# Mutations in a nanobody designed against a Campylobacterales monooxygenase

Target, antibiotic biosynthesis monooxygenase from Campylobacterales: MEITKKVVFIAKDDCVQELKDLLITMVAASRAEAGCSLYNIYQLTEKPTEFTVLETWENADFLKAHGQSDHYNHYKANFEQYTADKYKDDMTILA

Starting nanobody (VHH), numbered sequentially along the chain: QVQLVESGGGLVQAGGSLRLSCAASGSISNILLMGWYRQAPGKERELVAAITSYGLALYADSVKGRFTISRDNAKNTVYLQMNSLKPEDTAVYYCNFLVQEEVGGGTTYDEYWGKGTPVTVSS

A model of the two together, with the target as the first chain:
């Protein structure tokens, strides 16, 4: 079953550019993974400390493989120092 | 039209070095990420290295310590210095740019791919 997630990151006030830079490293590498149908990152125009990742994986096995990738491990090792808060939501694609 | 052009590939003995470069032909702005991917026959395309506009570099584990990515923002060019080459590095190497573009009242993020440059490492 296809899996769609929204992940929201709130940067620490002094770390907006650092978090942005880190999240950007994920884009091309994640899109190149098998089973990735969508991987987009957004920064809120009126709240530049807030970033949203929308990602879709063809099934849970591909999402698990994503969590074991080199780019994911780099992100995971580094994001907390720049991030004040993080939220996740599972979603269903309607159209 | 924007085209990415790779160069520097070829045949090299194991243990040797190559330097790949990739430049955009045409008008291109605000390149957020420049990267190198490779695809060996019968395998999926895999990330080799990527570098952000602020200089944060990411490498595949298989190339760490041997390959170095760098970028020249003024020339919109990315480089891959490949040292201590192994037969396992044999592949077609592709560059990729992630570009932030302003269009019609919004921002889009488009990817551009090169046509690839072959690298063969003989033993």
């Amino acid at each position: 079953m296809e899996i769609t997630k929204k992940v929201v990151f709130i940067a620490k006030d002094d770390c907006v550019q650092e978090l942005k830079d880190l999240l950007i490293t994920m884009v091309a590498a994640s899109r190149a993974e098998a089973g990735c149908s969508l991987y987009n990152i957004y920064q809120l125009t009126e709240k530049p400390t807030e970033f949203t990742v929308l990602e879709t994986w063809e099934n849970a096995d591909f999402l698990k493989a994503h969590g074991q990738s080199d780019h994911y491990n780099h992100y995971k090792a580094n994001f907390e120092q720049y991030t004040a808060d993080k939220y996740k939501d599972d979603m269903t694609i309607l159209a | 039209q924007v085209q990415l052009v790779e160069s520097g590939g070829g045949l090299v003995q194991a243990g040797g070095s190559l330097r790949l470069s990739c430049a955009a032909s045409g008008s291109i702005s605000n390149i957020l990420l420049m990267g190198w991917y490779r695809q060996a026959p019968g395998k999926e395309r895999e990330l080799v290295a990527a570098i952000t506009s602020y200089g944060l570099a990411l490498y595949a584990d298989s190339v760490k310590g041997r390959f170095t990515i760098s970028r020249d923002n003024a020339k919109n060019t990315v480089y891959l210095q490949m040292n201590s080459l192994k037969p396992e590095d044999t592949a077609v190497y592709y560059c990729n740019f992630l570009v932030q573009e302003e269009v019609g009242g919004g921002t889009t993020y488009d990817e551009y791919w090169g046509k690839g440059t072959p690298v063969t490492v003989s033993s």

All structures and binding effects described here are computed predictions, not experimental observations.

## L56V

The L56V mutant is predicted to bind worse than the starting design, which remains the baseline. In CDR2 of the nanobody, L56 rests against target residues D21, L22, T25 and H74. With valine, the nanobody cannot be placed reliably on the target. Valine is shorter and branches closer to the backbone, so it probably cannot span the same surface.

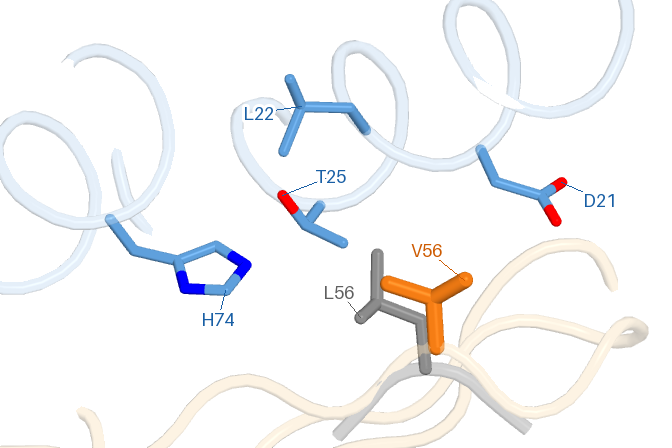
L56V, with the old side chain in gray, the new one in orange and target residues D21, L22, T25 and H74 in blue. The close-ups each come from a single predicted structure, whose polar contacts are dashed; the description keeps to bonds found in a majority of the models.

## L56P

Proline at the same position is expected to reduce affinity and is not kept. No dependable binding arrangement emerges to compare with that of leucine. Proline offers little reach toward target L22 and T25, and its ring restricts the backbone, so lost packing and a distorted CDR2 are both plausible causes.

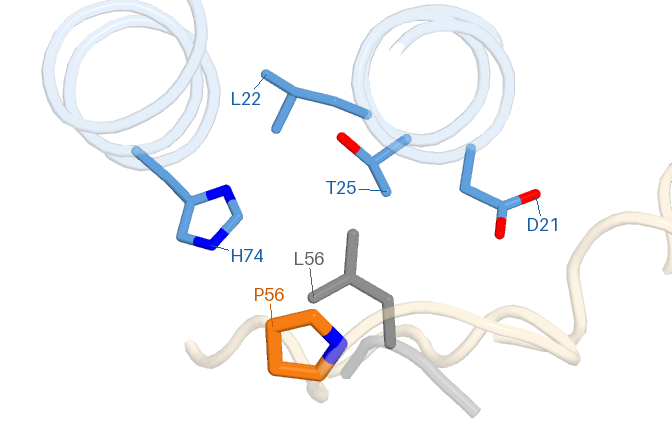
L56P beside target residues D21, L22, T25 and H74.

## L32F

In CDR1, L32F is predicted to destabilize the complex, and leucine stays. L32 makes a nonpolar contact with target I24, whereas the mutant's position on the target is uncertain. Phenylalanine is also hydrophobic, which suggests that the difficulty lies in accommodating its larger, rigid ring.

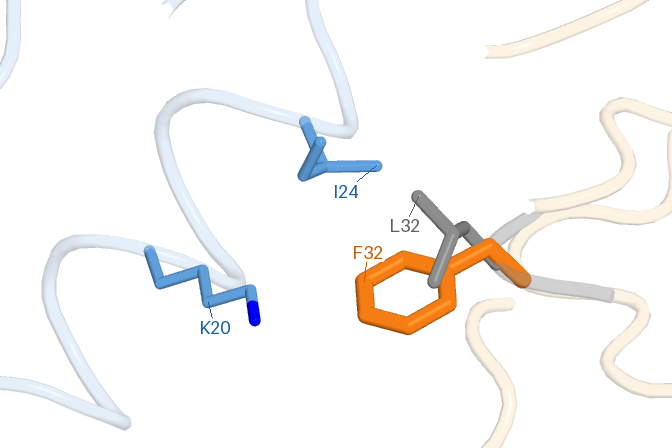
L32F with target residues K20 and I24.

## S53E

Predicted affinity is essentially unchanged by S53E, and the baseline keeps serine. This CDR2 residue only grazes target D21, and glutamate finds no lasting partner. The new side chain may point into solvent, which would explain why a negative charge is tolerated near an acidic part of the target.

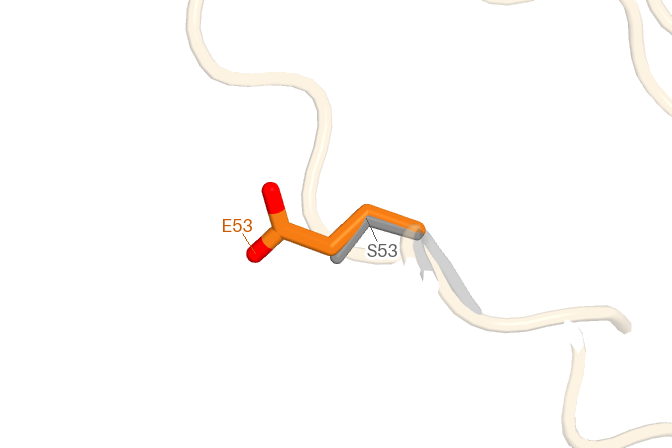
S53E, with no target residue near enough to be drawn.

## L58I and Q100L

Together, L58I in CDR2 and Q100L in CDR3 are expected to hurt binding, and neither is retained. L58 lies against target H71 and H74, while Q100 has no persistent contact with the target. The double mutant has no well-defined binding mode. A poorer fit of isoleucine against the histidines is a reasonable suspicion, but an effect of Q100L on CDR3 cannot be excluded.

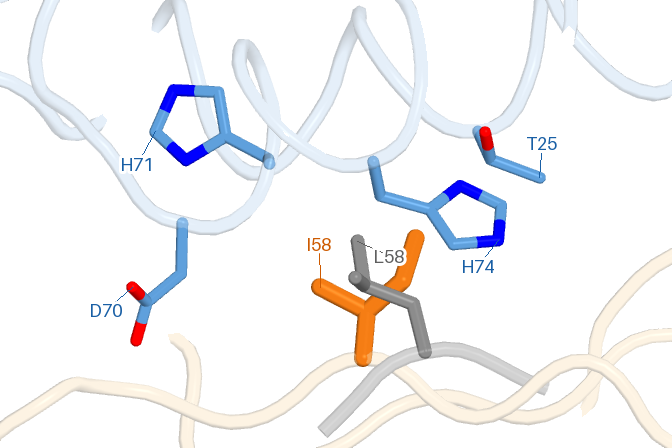
L58I with target residues T25, D70, H71 and H74.

## Y54G

Predicted affinity decreases with Y54G, so tyrosine remains. In CDR2, Y54 leans on target Q17 and D21, and without its side chain the docking becomes uncertain. Glycine both removes the contact surface and makes the backbone more flexible, and either could account for the loss.

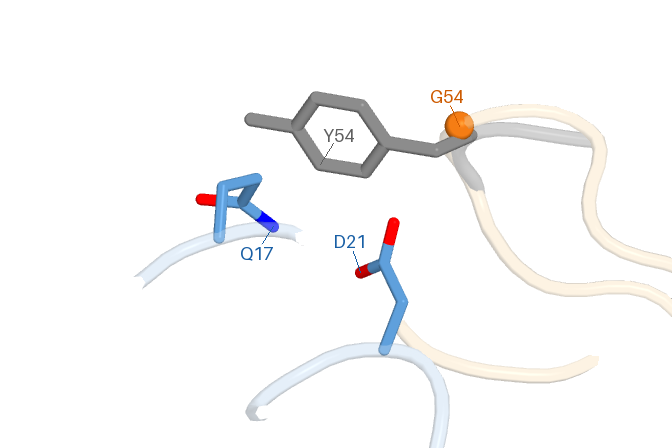
Y54G beside target residues Q17 and D21.

## T52I

The CDR2 mutant T52I is predicted to bind worse and is set aside. T52 sits against target D21 and forms a hydrogen bond with it, while the isoleucine mutant yields no trustworthy arrangement. Isoleucine preserves threonine's branching but replaces the hydroxyl with a larger, nonpolar group, probably a poor neighbor for a carboxylate.

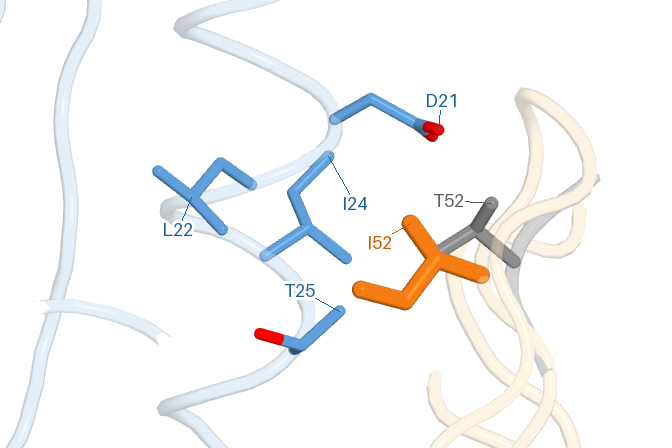
T52I superimposed on the baseline pose, with target residues D21, L22, I24 and T25.

## T52L

T52L is expected to reduce affinity, leaving the baseline as it is. Leucine cannot reproduce the side-chain hydrogen bond to target D21, and its own contacts cannot be assigned with confidence. Moving the branch point does not rescue a hydrophobic residue here, which points to excess size, lost polarity or both.

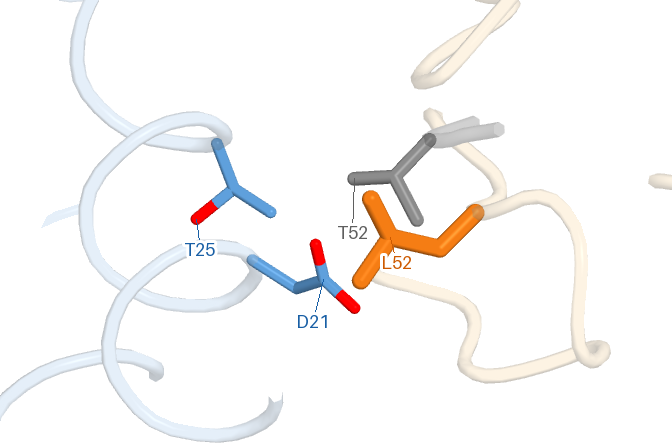
T52L with target residues D21 and T25.

## Y54T

The Y54T mutant is predicted to bind about as well as the baseline and does not replace it. Tyrosine's packing against target Q17 and D21 gives way to a hydrogen bond from threonine to D21. Nearby, nanobody T52 loses its own hydrogen bond to D21, and L56 loses contact with target L22. The new polar interaction may roughly offset these losses.

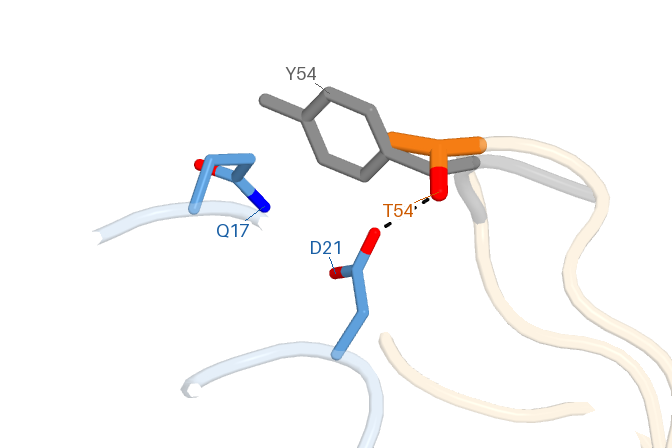
Y54T beside target residues Q17 and D21.

## L33A

L33A in CDR1 is expected to enhance affinity, and this mutant becomes the baseline. Leucine contacts target I24 and T25, whereas alanine only brushes I24. The contacts alone do not explain the gain. One possibility is that leucine crowds the target helix and a smaller residue lets its neighbors settle more comfortably.

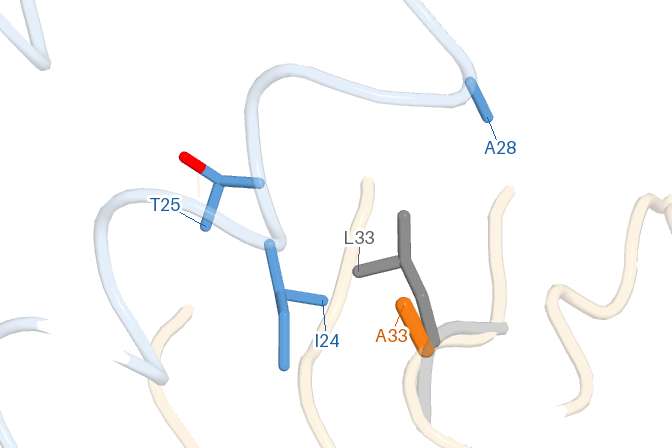
L33A with target residues I24, T25 and A28.

## Y109D

Predicted affinity increases sharply with Y109D, which joins L33A in the baseline. In CDR3, tyrosine makes only glancing contact with target R31 and I41. Aspartate instead forms a salt bridge with R31. The likely benefit is the exchange of a bulky, little-used ring for a charge that complements the arginine.

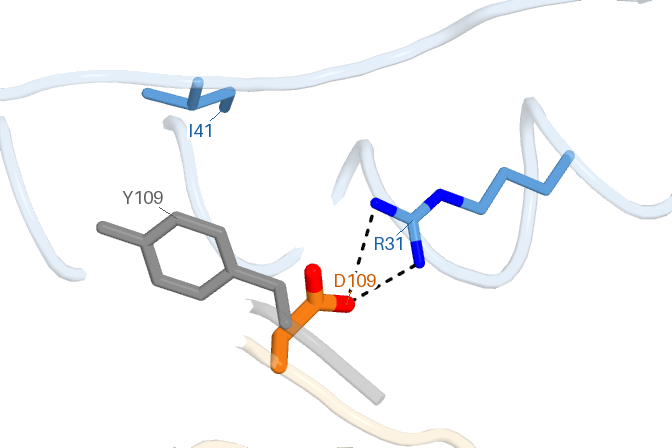
Y109D with target residues R31 and I41.

## L58E

L58E is predicted to destabilize the complex severely and is rejected. Like leucine, glutamate lies against target H71 and H74, and it even adds a hydrogen bond to target T25. These contacts give no obvious reason for so large a loss. A plausible cost is the removal of water from a carboxylate at a site suited to a nonpolar group, a penalty the hydrogen bond may not repay.

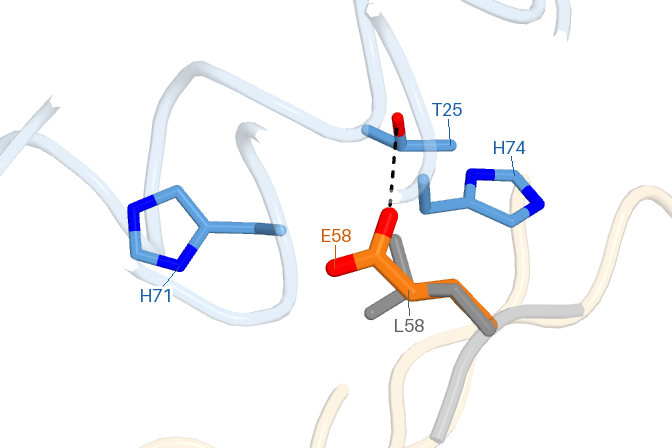
L58E with target residues T25, H71 and H74.

## T52N

The T52N mutant is predicted to bind much worse, so threonine stays. In this baseline T52 still touches target D21, although the hydrogen bond is not evident. With asparagine, no convincing docked arrangement is found. Polarity alone is apparently insufficient, and threonine's compact shape may matter as much as its hydroxyl.

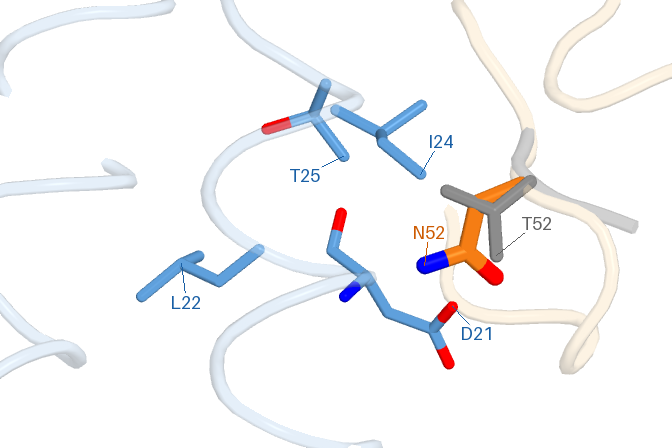
T52N superimposed on the baseline pose, with target residues D21, L22, I24 and T25.

## Y54I

Y54I is expected to hurt binding and is not carried forward. Isoleucine maintains tyrosine's contact with target D21 but loses that with Q17. It also lacks the hydroxyl with which threonine bonds to D21. Taken with the glycine mutant, this suggests that the polar surface here prefers a side chain with a polar group of its own.

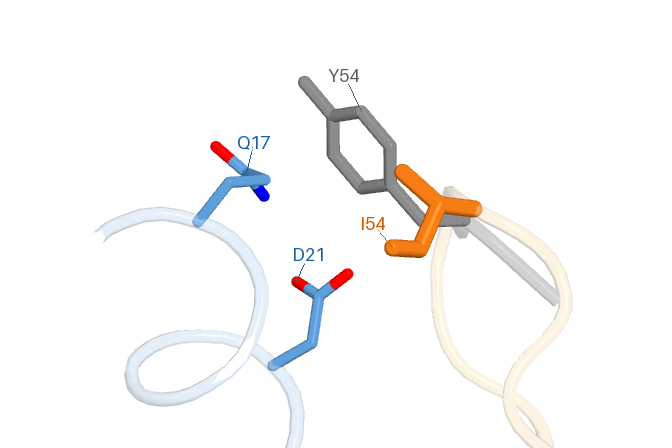
Y54I beside target residues Q17 and D21.

## L98I

Predicted affinity decreases with L98I in CDR3, and the baseline retains leucine. L98 rests on target V27. Isoleucine reaches both V27 and A28, but nanobody E111 loses its contact with A28. The altered branching may displace this neighbor, so a contact gained by one residue need not benefit the interface as a whole.

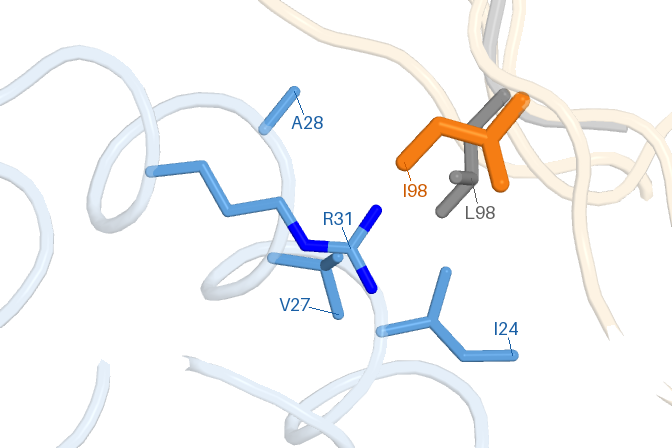
L98I with target residues I24, V27, A28 and R31.

## Y54R and E101R

Combining Y54R in CDR2 with E101R in CDR3 is predicted to stabilize the complex, and both mutations enter the baseline. R54 preserves tyrosine's contacts with target Q17 and D21 and adds a salt bridge to target E18. Its long chain and positive tip appear well suited to this acidic patch.

E101 has no consistent target partner, whereas R101 forms a hydrogen bond with target N40, at the price of bringing a positive charge near target R31. Meanwhile, the salt bridge to R31 passes from nanobody D109 to D110. Since neither mutation is examined alone, the gain can only be assigned to the pair.

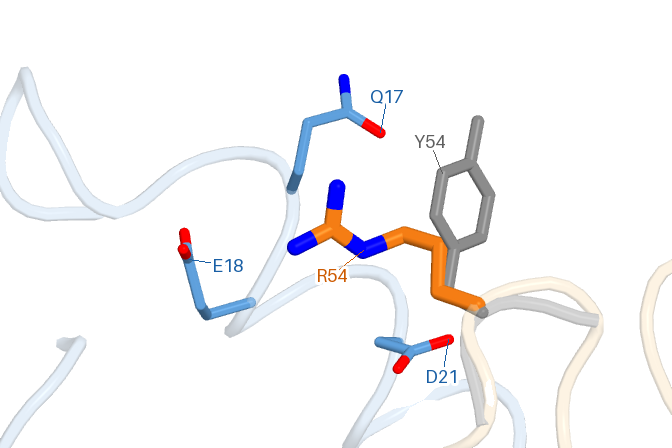
Y54R with target residues Q17, E18 and D21.

## L56S and L58R

The CDR2 pair L56S and L58R is expected to reduce affinity greatly, and both leucines are retained. In the baseline, L56 covers target D21, L22 and T25, and L58 meets H71 and H74. The mutant's placement is unreliable. Replacing this nonpolar surface with a small polar residue and a long charged one probably disrupts the packing, although their separate contributions are unknown.

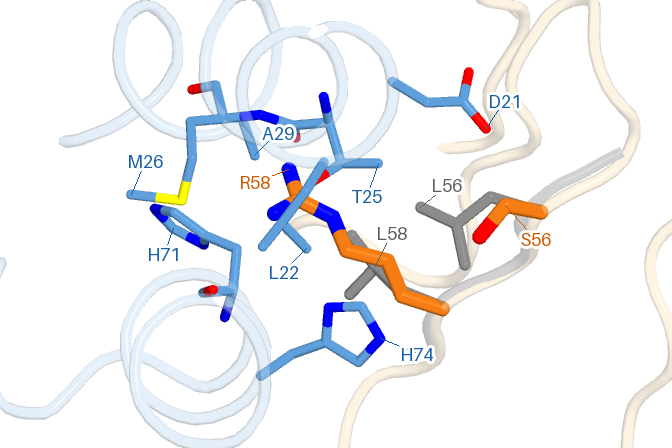
L56S and L58R superimposed on the baseline pose, with target residues D21, L22, T25, M26, A29, H71 and H74.

## T52H

With T52H, the nanobody is predicted to bind far worse, and the baseline stands. Here T52 both contacts target D21 and hydrogen-bonds to it, while the histidine mutant has no clear binding geometry. Histidine can form hydrogen bonds, but its ring is probably too large for the space, consistent with the other replacements at this position.

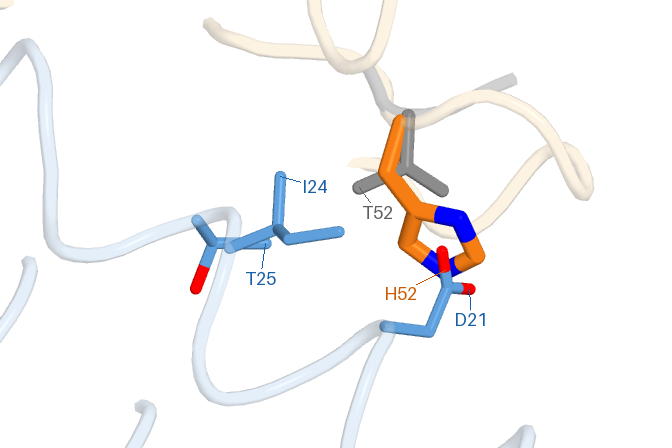
T52H superimposed on the baseline pose, with target residues D21, I24 and T25.

## The resulting design

The best design carries L33A, Y54R, E101R and Y109D. It is predicted to bind far better than the starting nanobody, and its interface is modelled with confidence.

Final sequence: QVQLVESGGGLVQAGGSLRLSCAASGSISNILAMGWYRQAPGKERELVAAITSRGLALYADSVKGRFTISRDNAKNTVYLQMNSLKPEDTAVYYCNFLVQREVGGGTTDDEYWGKGTPVTVSS

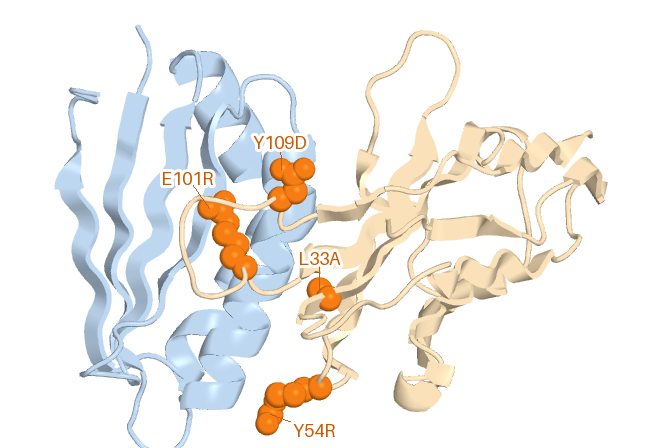
The final complex, with the target in pale blue, the nanobody in pale orange and the side chains of L33A, Y54R, E101R and Y109D as orange spheres.

## What the target asks of a binder

The predictions favor closely fitted nonpolar side chains against the target's helices. Nanobody L32 meets target I24, L56 covers D21, L22 and T25, L58 lies against H71 and H74, and L98 rests on V27. Every mutant that replaces one of these leucines is expected to bind worse, even when the change is conservative. Position 33 is the exception, where alanine is preferred to leucine. The framework adds contacts whose importance is untested: Y37 with target A28, A29 and A32, L47 with A29, and D61 with D70.

Around the target's Q17, E18 and D21, the predictions favor a compact threonine at nanobody position 52 and a side chain with a polar group at 54. Tyrosine and threonine perform similarly at 54, and arginine is expected to help when paired with R101, which reaches target N40. Opposite target R31, they favor acidic CDR3 residues. Y109D gives the largest predicted gain, although D110 and E111 supply the salt bridges in the final design.

The predictions argue against larger side chains at 52, phenylalanine at 32, glycine or isoleucine at 54, shorter residues at 56, charge at 58 and isoleucine at 98. They favor placing charge where the target offers an opposite one, while keeping the leucine contacts at 32, 56, 58 and 98 intact.